# Mutations in an antibody Fv designed against a bacterial SPOR domain-containing protein

Target sequence: MPDTSKIINGKKFMWDFVIYESKKEAQDLMQKFKDDGFEVELIEEENKYLLYTRRVVTEIVVEGEAPV

Starting Fv: VH: EVKLVESGEGLVKPGGSLKLSCAASGFTFSSYFMSWVRQTPEKRLDWVAYISAGGHLMYYADTVKGRFTISRDNARNTLYLQMSSLKSEDTAMYYCTRVFLDDDDEFMDVWGTGTTVTVSS VL: DIVMTQSQKFMSTSVGDRVSVTCKASQNVYGYLAWYQQKSGQSPKVVIYSGRNRYSGVPDRFTGSGSGTDFTLTISNVQSEDLAEYFCHQNFSPLWTFGGGTKLEIK

Modelled complex:
């Protein structure tokens, strides 16, 4: 079973619990994750593909409250 | 005011089904990860499930995997938990939680008031 | 699963004292550890995240420390409103787990 989390470049990445059979399918999902504000690492393992995701937050503002 | 209100409480028999809802207000629901956490009669906290803001990434505790489905409707600001094949050990107060992201760490910064599920014969 | 152990189920203290609640992880969780406070009849609320950061509005008498496997929540100058149960929580793994809780009683 793949690791559920990894530290990559000092940051926590989390497995999405999917083993992709196709590199194209994995790459398509990578783009969707990136569009949703994640960093994503693709790892190839025995002709299978794993996606490890990390949510990237460029600002920390609680929605519904305006900065003063 | 940021607010989470759960509903769907019930008394069900083992093997039964129940759907919980959580109404969110006071924040941009679609920007936040959401979670369900339950508290057993013994007061133990058990995480149940977690869903990403877009609804594409879901994690489940092993004890509920295959039986529970977390989902969300971002247009209605509502989080759901579909429970099936219920067991007596699923008896608990179920909390809806908002997940806040600080760099690469997550924590539940808003908790709902809770809704009770009782599973007994 | 990563098992979180709070060996102290109950603790008694007095107003003005210092108390420490401990939490041990079965494996390295680095700093991915939060503390939740639950008062009787209420929902839990976060007091410490990332091991040592106070959540907004939490008094500075609450201090989180530790990393890796051993974590401590310290409450200095304990007040009567600190009567609660305290839970640690790891989120290094996406399979989140909580400690069993520590009930703090104020004499």
């Amino acid at each position: 079973m793949p690791d559920t989390s990894k530290i990559i470049n000092g940051k926590k990445f989390m497995w999405d619990f999917v083993i992709y059979e196709s590199k194209k399918e994995a790459q398509d999902l990578m783009q969707k994750f990136k569009d949703d504000g994640f960093e994503v690492e693709l790892i190839e393992e025995e002709n299978k593909y794993l996606l490890y995701t990390r949510r990237v937050v460029t600002e920390i503002v609680v929605e519904g409250e305006a900065p003063v | 005011e940021v607010k989470l209100v759960e509903s769907g409480e019930g008394l069900v028999k083992p093997g039964g089904s129940l759907k919980l809802s959580c109404a969110a207000s006071g924040f941009t629901f679609s920007s936040y990860f959401m979670s369900w956490v339950r508290q057993t009669p013994e007061k133990r906290l058990d995480w149940v499930a977690y869903i990403s803001a877009g609804g594409h990434l879901m994690y489940y505790a092993d004890t509920v995997k295959g039986r529970f489905t977390i989902s969300r409707d971002n247009a209605r600001n509502t989080l759901y938990l579909q429970m099936s094949s219920l067991k007596s050990e699923d008896t608990a107060m179920y909390y809806c939680t908002r997940v806040f992201l600080d760099d690469d760490d997550e924590f539940m910064d808003v908790w709902g008031t809770g809704t009770t599920v009782t599973v007994s014969s | 699963d990563i098992v979180m152990t709070q060996s102290q189920k109950f603790m008694s203290t007095s107003v003005g004292d210092r108390v420490s609640v401990t939490c041990k992880a079965s494996q390295n969780v680095y700093g991915y550890l939060a503390w939740y406070q639950q008062k009787s009849g209420q929902s839990p609320k976060v007091v410490i995240y990332s091991g040592r950061n106070r959540y907004s509005g939490v008094p500075d008498r609450f201090t989180g420390s530790g990393s890796g496997t051993d974590f401590t929540l310290t409450i200095s100058n304990v007040q009567s409103e600190d009567l609660a149960e305290y839970f640690c929580h790891q989120n290094f793994s996406p399979l989140w787990t909580f400690g069993g809780g520590t009930k703090l009683e104020i004499k």

The target is a bacterial SPOR domain-containing protein. In the starting complex, the light chain covers its T4, S5, I7, K12, M14 and F17. CDR-H2 lies against W15, D16, F17, the helix residue F33 and the strand residue F38, while CDR-H1 and CDR-H3 reach the basic residues K11, K12, R54 and R55 and the C-terminal tail.

Binder residues are prefixed H: (heavy) or L: (light), and target residues have no prefix. Numbering is sequential along each chain. All structures and binding outcomes here are computed predictions, not measurements. Each design is made from the running best, initially the starting Fv, and compared with it.

## 1. L:F92D

L:F92, in CDR-L3, packs against S5, I7 and K12 and makes a backbone hydrogen bond to S5. With L:F92D in place, predicted binding falls, and no reliable pose emerges. Aspartate could in principle pair with K12, but it probably cannot replace the ring's broad nonpolar surface.

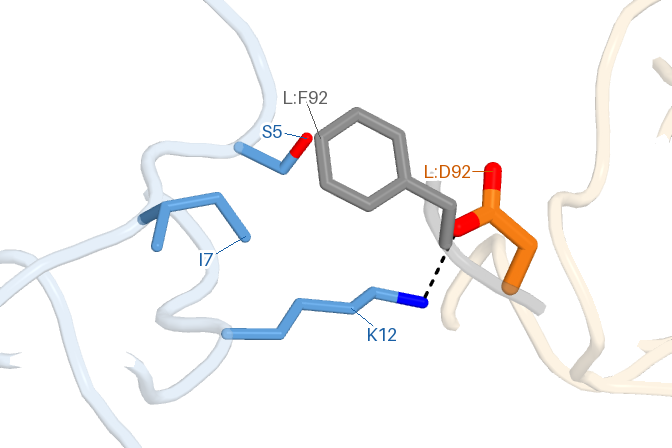
L:F92D beside S5, I7 and K12, with the old side chain gray, the new one orange and target residues blue, as in all close-ups. These views use one predicted model apiece and draw its polar contacts as dashes; the description keeps to bonds found in a majority of the models.

## 2. H:L101E

H:L101, in CDR-H3, rests against R55 and V57. The H:L101E form is predicted to grip the target about as tightly, and leucine stays. Glutamate packs on R55 and forms a salt bridge with it, but the V57 contact and a hydrogen bond from L:N91 to K12 disappear. The gain and losses may cancel.

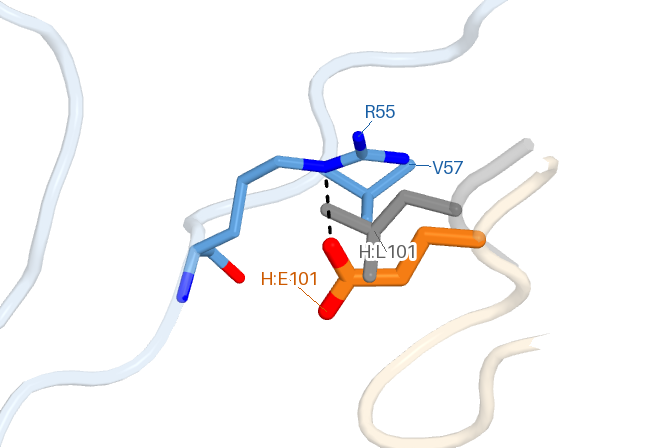
H:L101E with R55 and V57.

## 3. H:S31W

H:S31, in CDR-H1, makes a backbone hydrogen bond to R55. Carrying H:S31W, the binder forms a modelled interaction that roughly matches that of the running best, which is retained. The pose shifts and tryptophan lies against I60, apparently exchanging the hydrogen bond for a nonpolar contact of similar worth.

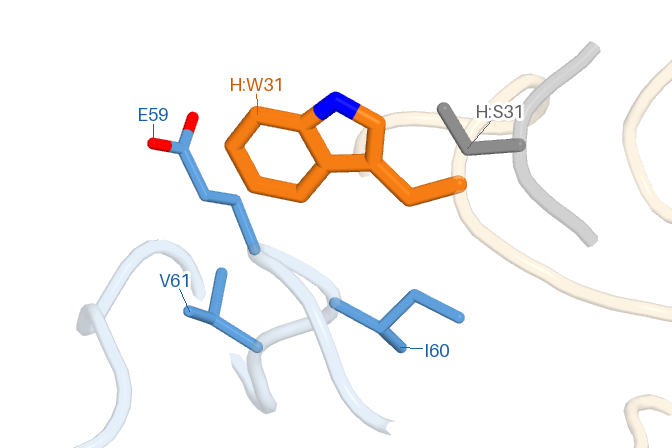
H:S31W with E59, I60 and V61.

## 4. L:Y32S

L:Y32, in CDR-L1, packs against I7 and K12. With L:Y32S in place, computed binding falls, and the binder cannot be placed with confidence. Serine keeps a hydroxyl but is probably too short to cover I7 and the aliphatic stem of K12.

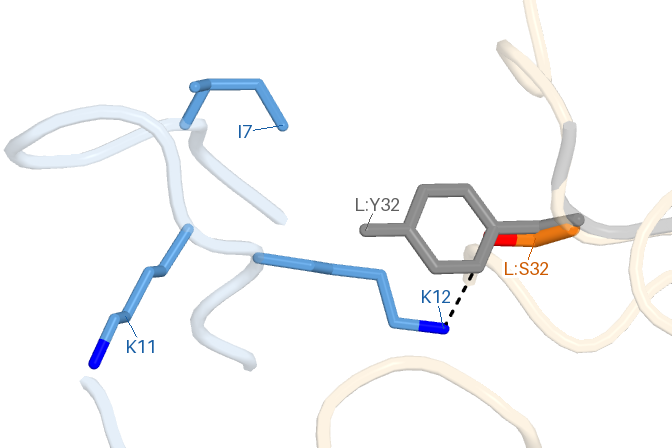
L:Y32S with I7, K11 and K12.

## 5. L:F92I

This design replaces the ring that covers S5, I7 and K12 with a branched aliphatic side chain. The L:F92I form is expected to grip the target less tightly, and its pose is uncertain. Since isoleucine and aspartate both lose ground, the position seems to need the size or flat shape of phenylalanine, beyond hydrophobicity alone.

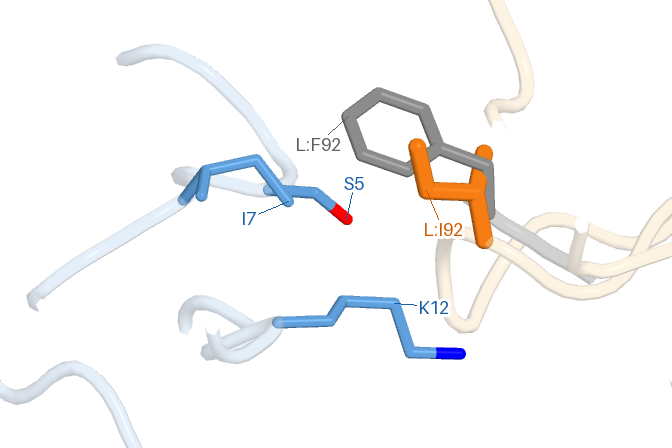
L:F92I laid onto the earlier design's pose, with S5, I7 and K12.

## 6. H:F27V

H:F27, in CDR-H1, touches E63 in the target's tail. Carrying H:F27V, the binder forms a predicted interaction comparable to that of the running best, and the mutation is not kept. Valine makes no lasting contact, and the H:S31 hydrogen bond to R55 is lost, suggesting that neither contact contributes much.

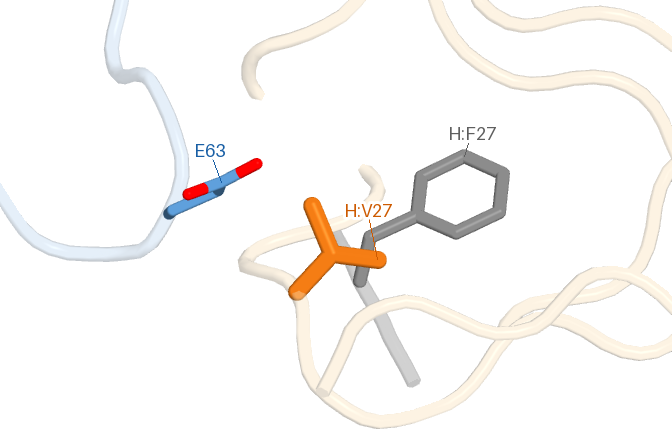
H:F27V with E63.

## 7. H:F100K

H:F100, in CDR-H3, packs against I60. With H:F100K in place, modelled binding stays about level, so the running best stands. The pose shifts, lysine only grazes R55 and E59, and H:S31 loses its bond to R55. Ring packing on the tail appears dispensable.

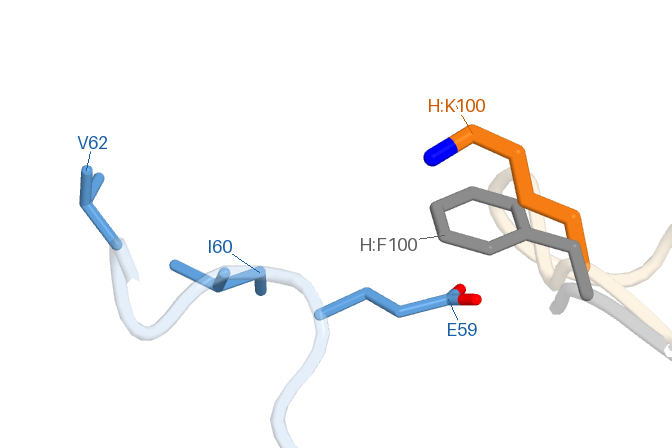
H:F100K with E59, I60 and V62.

## 8. H:G54K

H:G54, in CDR-H2, has no persistent target contact. The H:G54K form is predicted to grip the target far more tightly and becomes the running best.

H:K54 hydrogen-bonds to the D35 backbone, packs on D36 and bonds to D36 through its own backbone. H:S52 and the H:G55 backbone also gain hydrogen bonds to D36, and H:S52 packs on F38. The H:S31 bond to R55 and the H:D103 salt bridge with R54 are lost. Lysine suits the acidic end of this helix, but the benefit probably comes from seating the whole loop around D36.

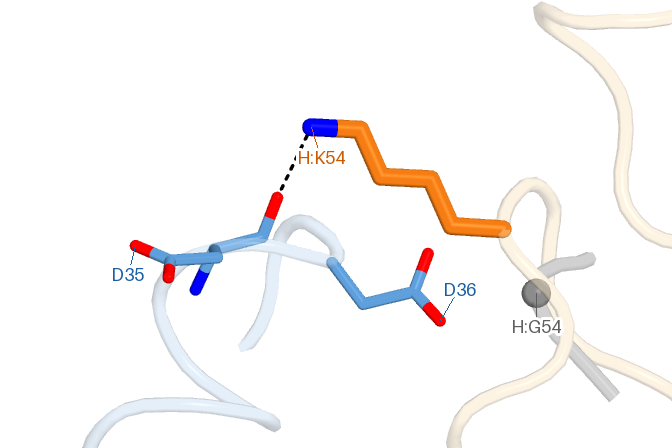
H:G54K with D35 and D36.

## 9. H:A53K

H:A53, next to the new lysine, barely reaches D36. Carrying H:A53K, the binder forms a computed interaction weaker than that of the running best.

H:K53 makes a backbone hydrogen bond to D36, H:V2 meets G64, and H:D104 pairs with R54. However, H:G55 loses its bond to D36 and H:Y59 its packing on W15. The long side chain may disturb the loop's fit without gaining a salt bridge of its own.

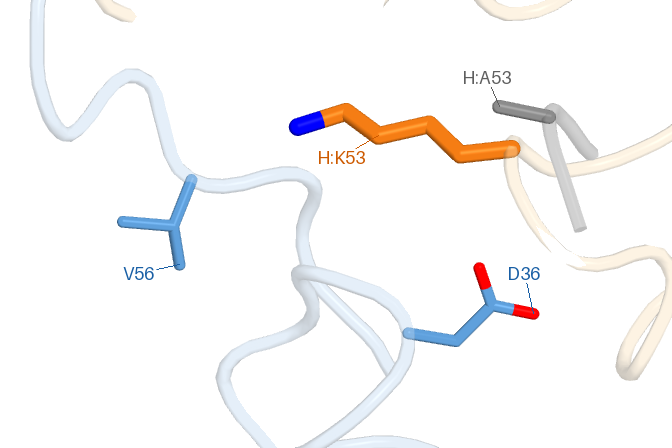
H:A53K with D36 and V56.

## 10. H:H56D

H:H56, in CDR-H2, packs on K32 and D36 and makes a backbone hydrogen bond to D36. With H:H56D in place, predicted binding falls sharply.

The new carboxylate sits close to that of D36, and the pose shifts. H:S52 loses its contacts with D36 and F38, and H:K54 its bond to D35, although L:Y32 gains packing on I7 and L:S93 a bond to T4. Charge repulsion probably unseats the loop.

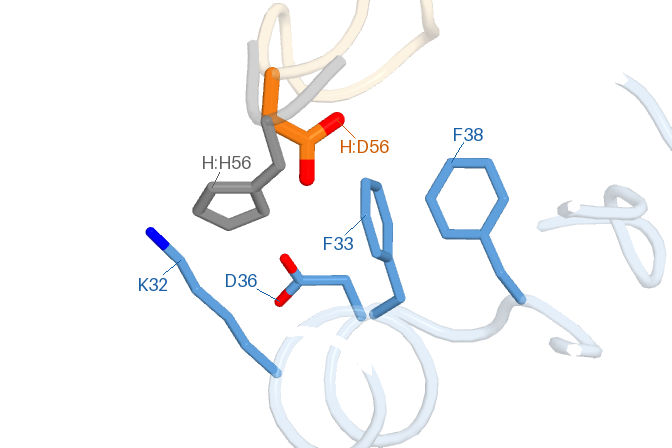
H:H56D with K32, F33, D36 and F38.

## 11. H:D103L

H:D103, in CDR-H3, now only brushes R54, R55 and V57. The H:D103L form is expected to grip the target more tightly and is carried forward alongside H:G54K. Leucine makes no stable target contact, but neighboring H:D104 gains a salt bridge with R54. Any benefit seems indirect, perhaps from removing an unpaired charge from a very acidic loop.

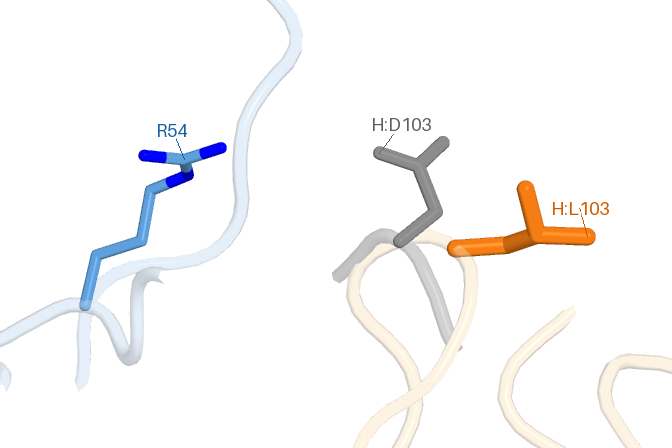
H:D103L with R54.

## 12. H:F100P

In the running best, H:F100 no longer makes steady contact with the target. Carrying H:F100P, the binder forms a predicted interaction much weaker than that of the running best.

H:P100 and H:D105 make backbone hydrogen bonds to R55, and H:L57 reaches T53. Packing is lost between H:H56 and F33, H:Y59 and W15, and H:L101 and R55. Because lysine was tolerated here in an earlier background, proline's backbone restraint is a likelier cause than loss of the ring.

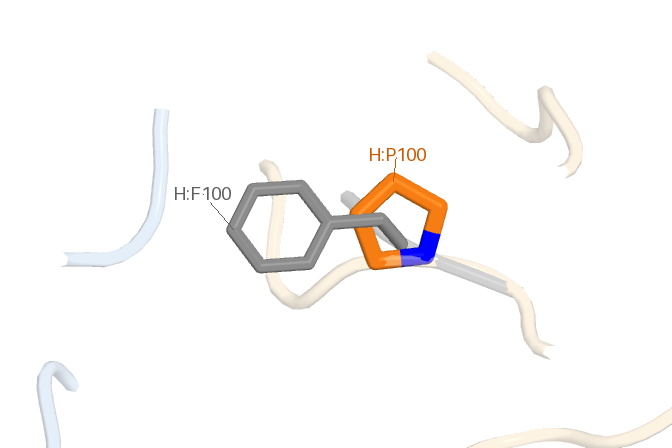
H:F100P, with the old binder laid onto the new pose and no target residue close enough to draw.

## 13. H:A53K

This mutation is repeated with H:D103L present, where H:A53 already makes a backbone hydrogen bond to D36. With H:A53K in place, modelled binding falls steeply.

Lysine keeps that bond, but the pose shifts. H:L57 gains T53, while the H:H56 contact with F33, the H:Y59 contact with W15 and an L:N91 bond to K12 are lost. Both backgrounds suggest that a small residue fits this position better.

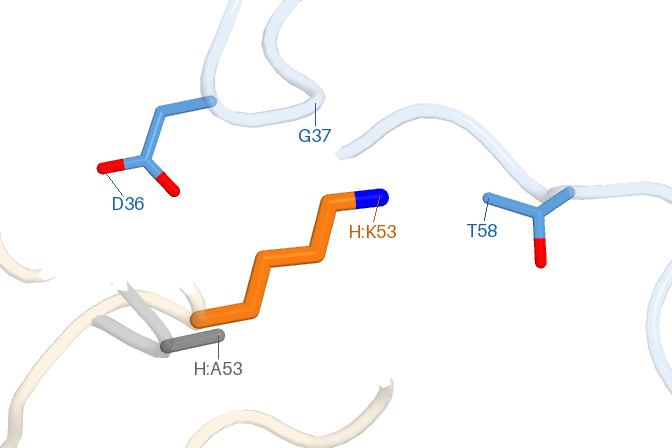
H:A53K with D36, G37 and T58.

## 14. H:D104Q

H:D104, in CDR-H3, forms a salt bridge with R54. The H:D104Q form is predicted to grip the target about as tightly, and aspartate is retained. Glutamine scarcely contacts R54, H:K54 stops packing on D35, and L:N91 loses a bond to K12. The salt bridge thus appears optional and is unlikely to explain the gain in design 11 by itself.

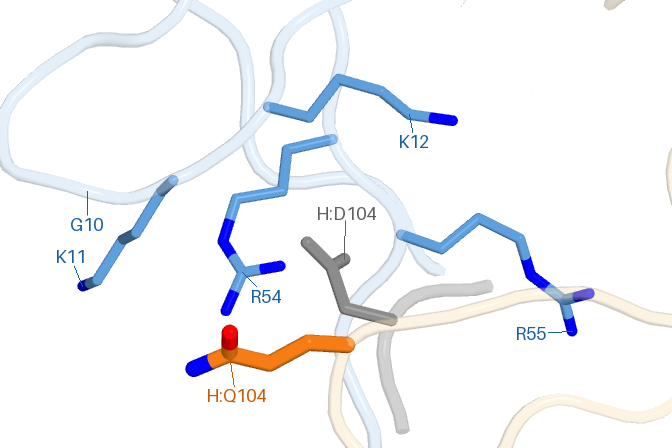
H:D104Q with G10, K11, K12, R54 and R55.

## 15. H:L57Q

H:L57, in CDR-H2, packs against D16, F33 and F38. Carrying H:L57Q, the binder forms a computed interaction far weaker than that of the running best.

Glutamine still touches both rings, but the pose shifts. H:A53 and H:G55 lose their bonds to D36, and H:K54 its packing on D35, while new bonds link H:D104 to the K12 backbone and L:S93 to T4. A polar amide probably suits this aromatic patch poorly, loosening the rest of the loop.

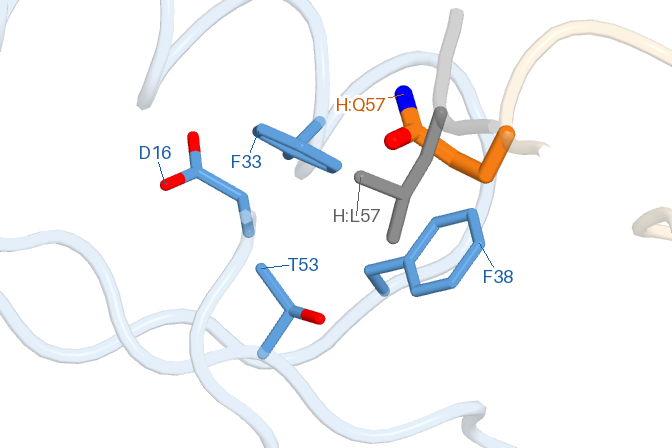
H:L57Q with D16, F33, F38 and T53.

## 16. H:G55S

H:G55, in CDR-H2, makes a backbone hydrogen bond to D36. With H:G55S in place, predicted binding rises, and this design becomes the running best. Serine has only marginal contact with D36, and H:K54 no longer packs on D35, so the contacts do not explain the gain. Reduced loop flexibility is one possibility.

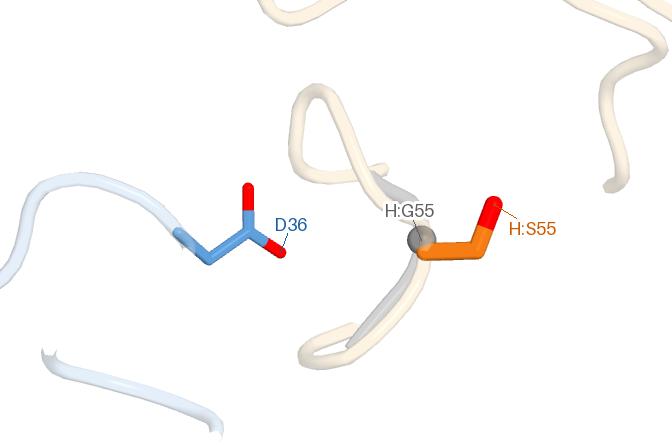
H:G55S with D36.

## 17. L:Y32L

L:Y32 now packs on K12 alone. The L:Y32L form is expected to grip the target less tightly. Leucine also packs on K12, so the contacts reveal little. Together with the serine result, this suggests a preference for an aromatic ring beside the lysine, though tyrosine's hydroxyl may also matter.

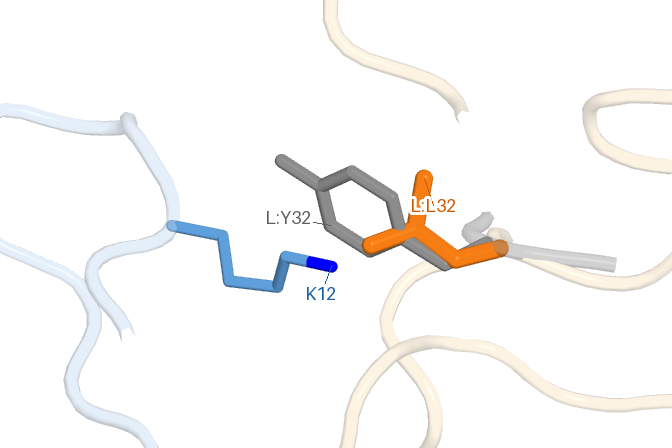
L:Y32L with K12.

## 18. H:Y50F

H:Y50, in CDR-H2, makes only glancing contact with R55. Carrying H:Y50F, the binder forms a modelled interaction weaker than that of the running best. Phenylalanine packs on R55, H:E106 gains a salt bridge with K12, and L:Y32 bonds to the K12 backbone. These added contacts leave the decline unexplained, although the missing hydroxyl may support the Fv's own structure.

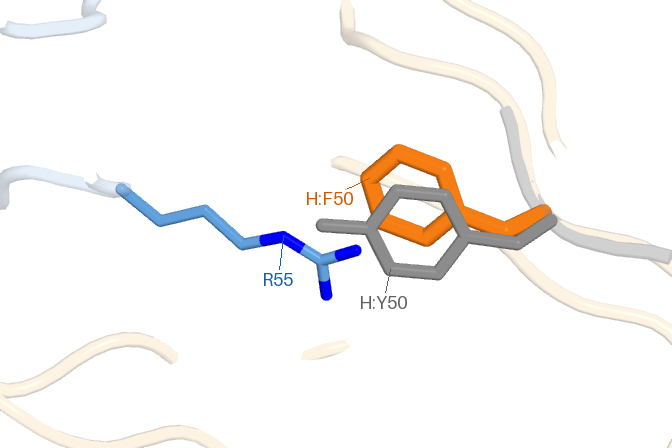
H:Y50F with R55.

## The best design and what the target favors

The best is design 16, carrying H:G54K+H:G55S+H:D103L. Its interface is modelled with confidence, and its predicted binding is far stronger than that of the starting Fv.

Final Fv: VH: EVKLVESGEGLVKPGGSLKLSCAASGFTFSSYFMSWVRQTPEKRLDWVAYISAKSHLMYYADTVKGRFTISRDNARNTLYLQMSSLKSEDTAMYYCTRVFLDLDDEFMDVWGTGTTVTVSS VL: DIVMTQSQKFMSTSVGDRVSVTCKASQNVYGYLAWYQQKSGQSPKVVIYSGRNRYSGVPDRFTGSGSGTDFTLTISNVQSEDLAEYFCHQNFSPLWTFGGGTKLEIK

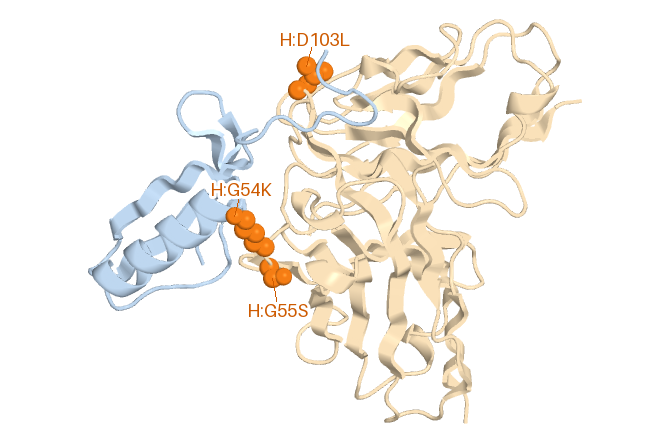
The final complex, with the target pale blue, the binder pale orange and side chains that differ from the start as orange spheres.

The predictions favor a CDR-H2 loop seated on the acidic helix end at D35 and D36. Lysine at H:54 brings the largest gain, with H:S52, H:A53 and H:H56 also hydrogen-bonding to D36. Small residues suit H:53 and H:55, alanine and serine respectively, and hydrophobic leucine suits H:57 against F33 and F38. Lysine at H:53, aspartate at H:56 and glutamine at H:57 are disfavored.

On the light chain, the predictions favor aromatic residues at L:92, over S5, I7 and K12, and at L:32, beside K12; even aliphatic replacements fall short. H:F33, H:Y59, L:Y30, L:P94 and L:L95 supply further packing but are untested.

Near R54 and R55, salt bridges seem to add little: gaining one at H:101 or losing one at H:104 leaves predicted binding level, and leucine is preferred to aspartate at H:103. Contacts with the tail appear expendable. The predictions also favor keeping tyrosine at H:50 and avoiding proline at H:100.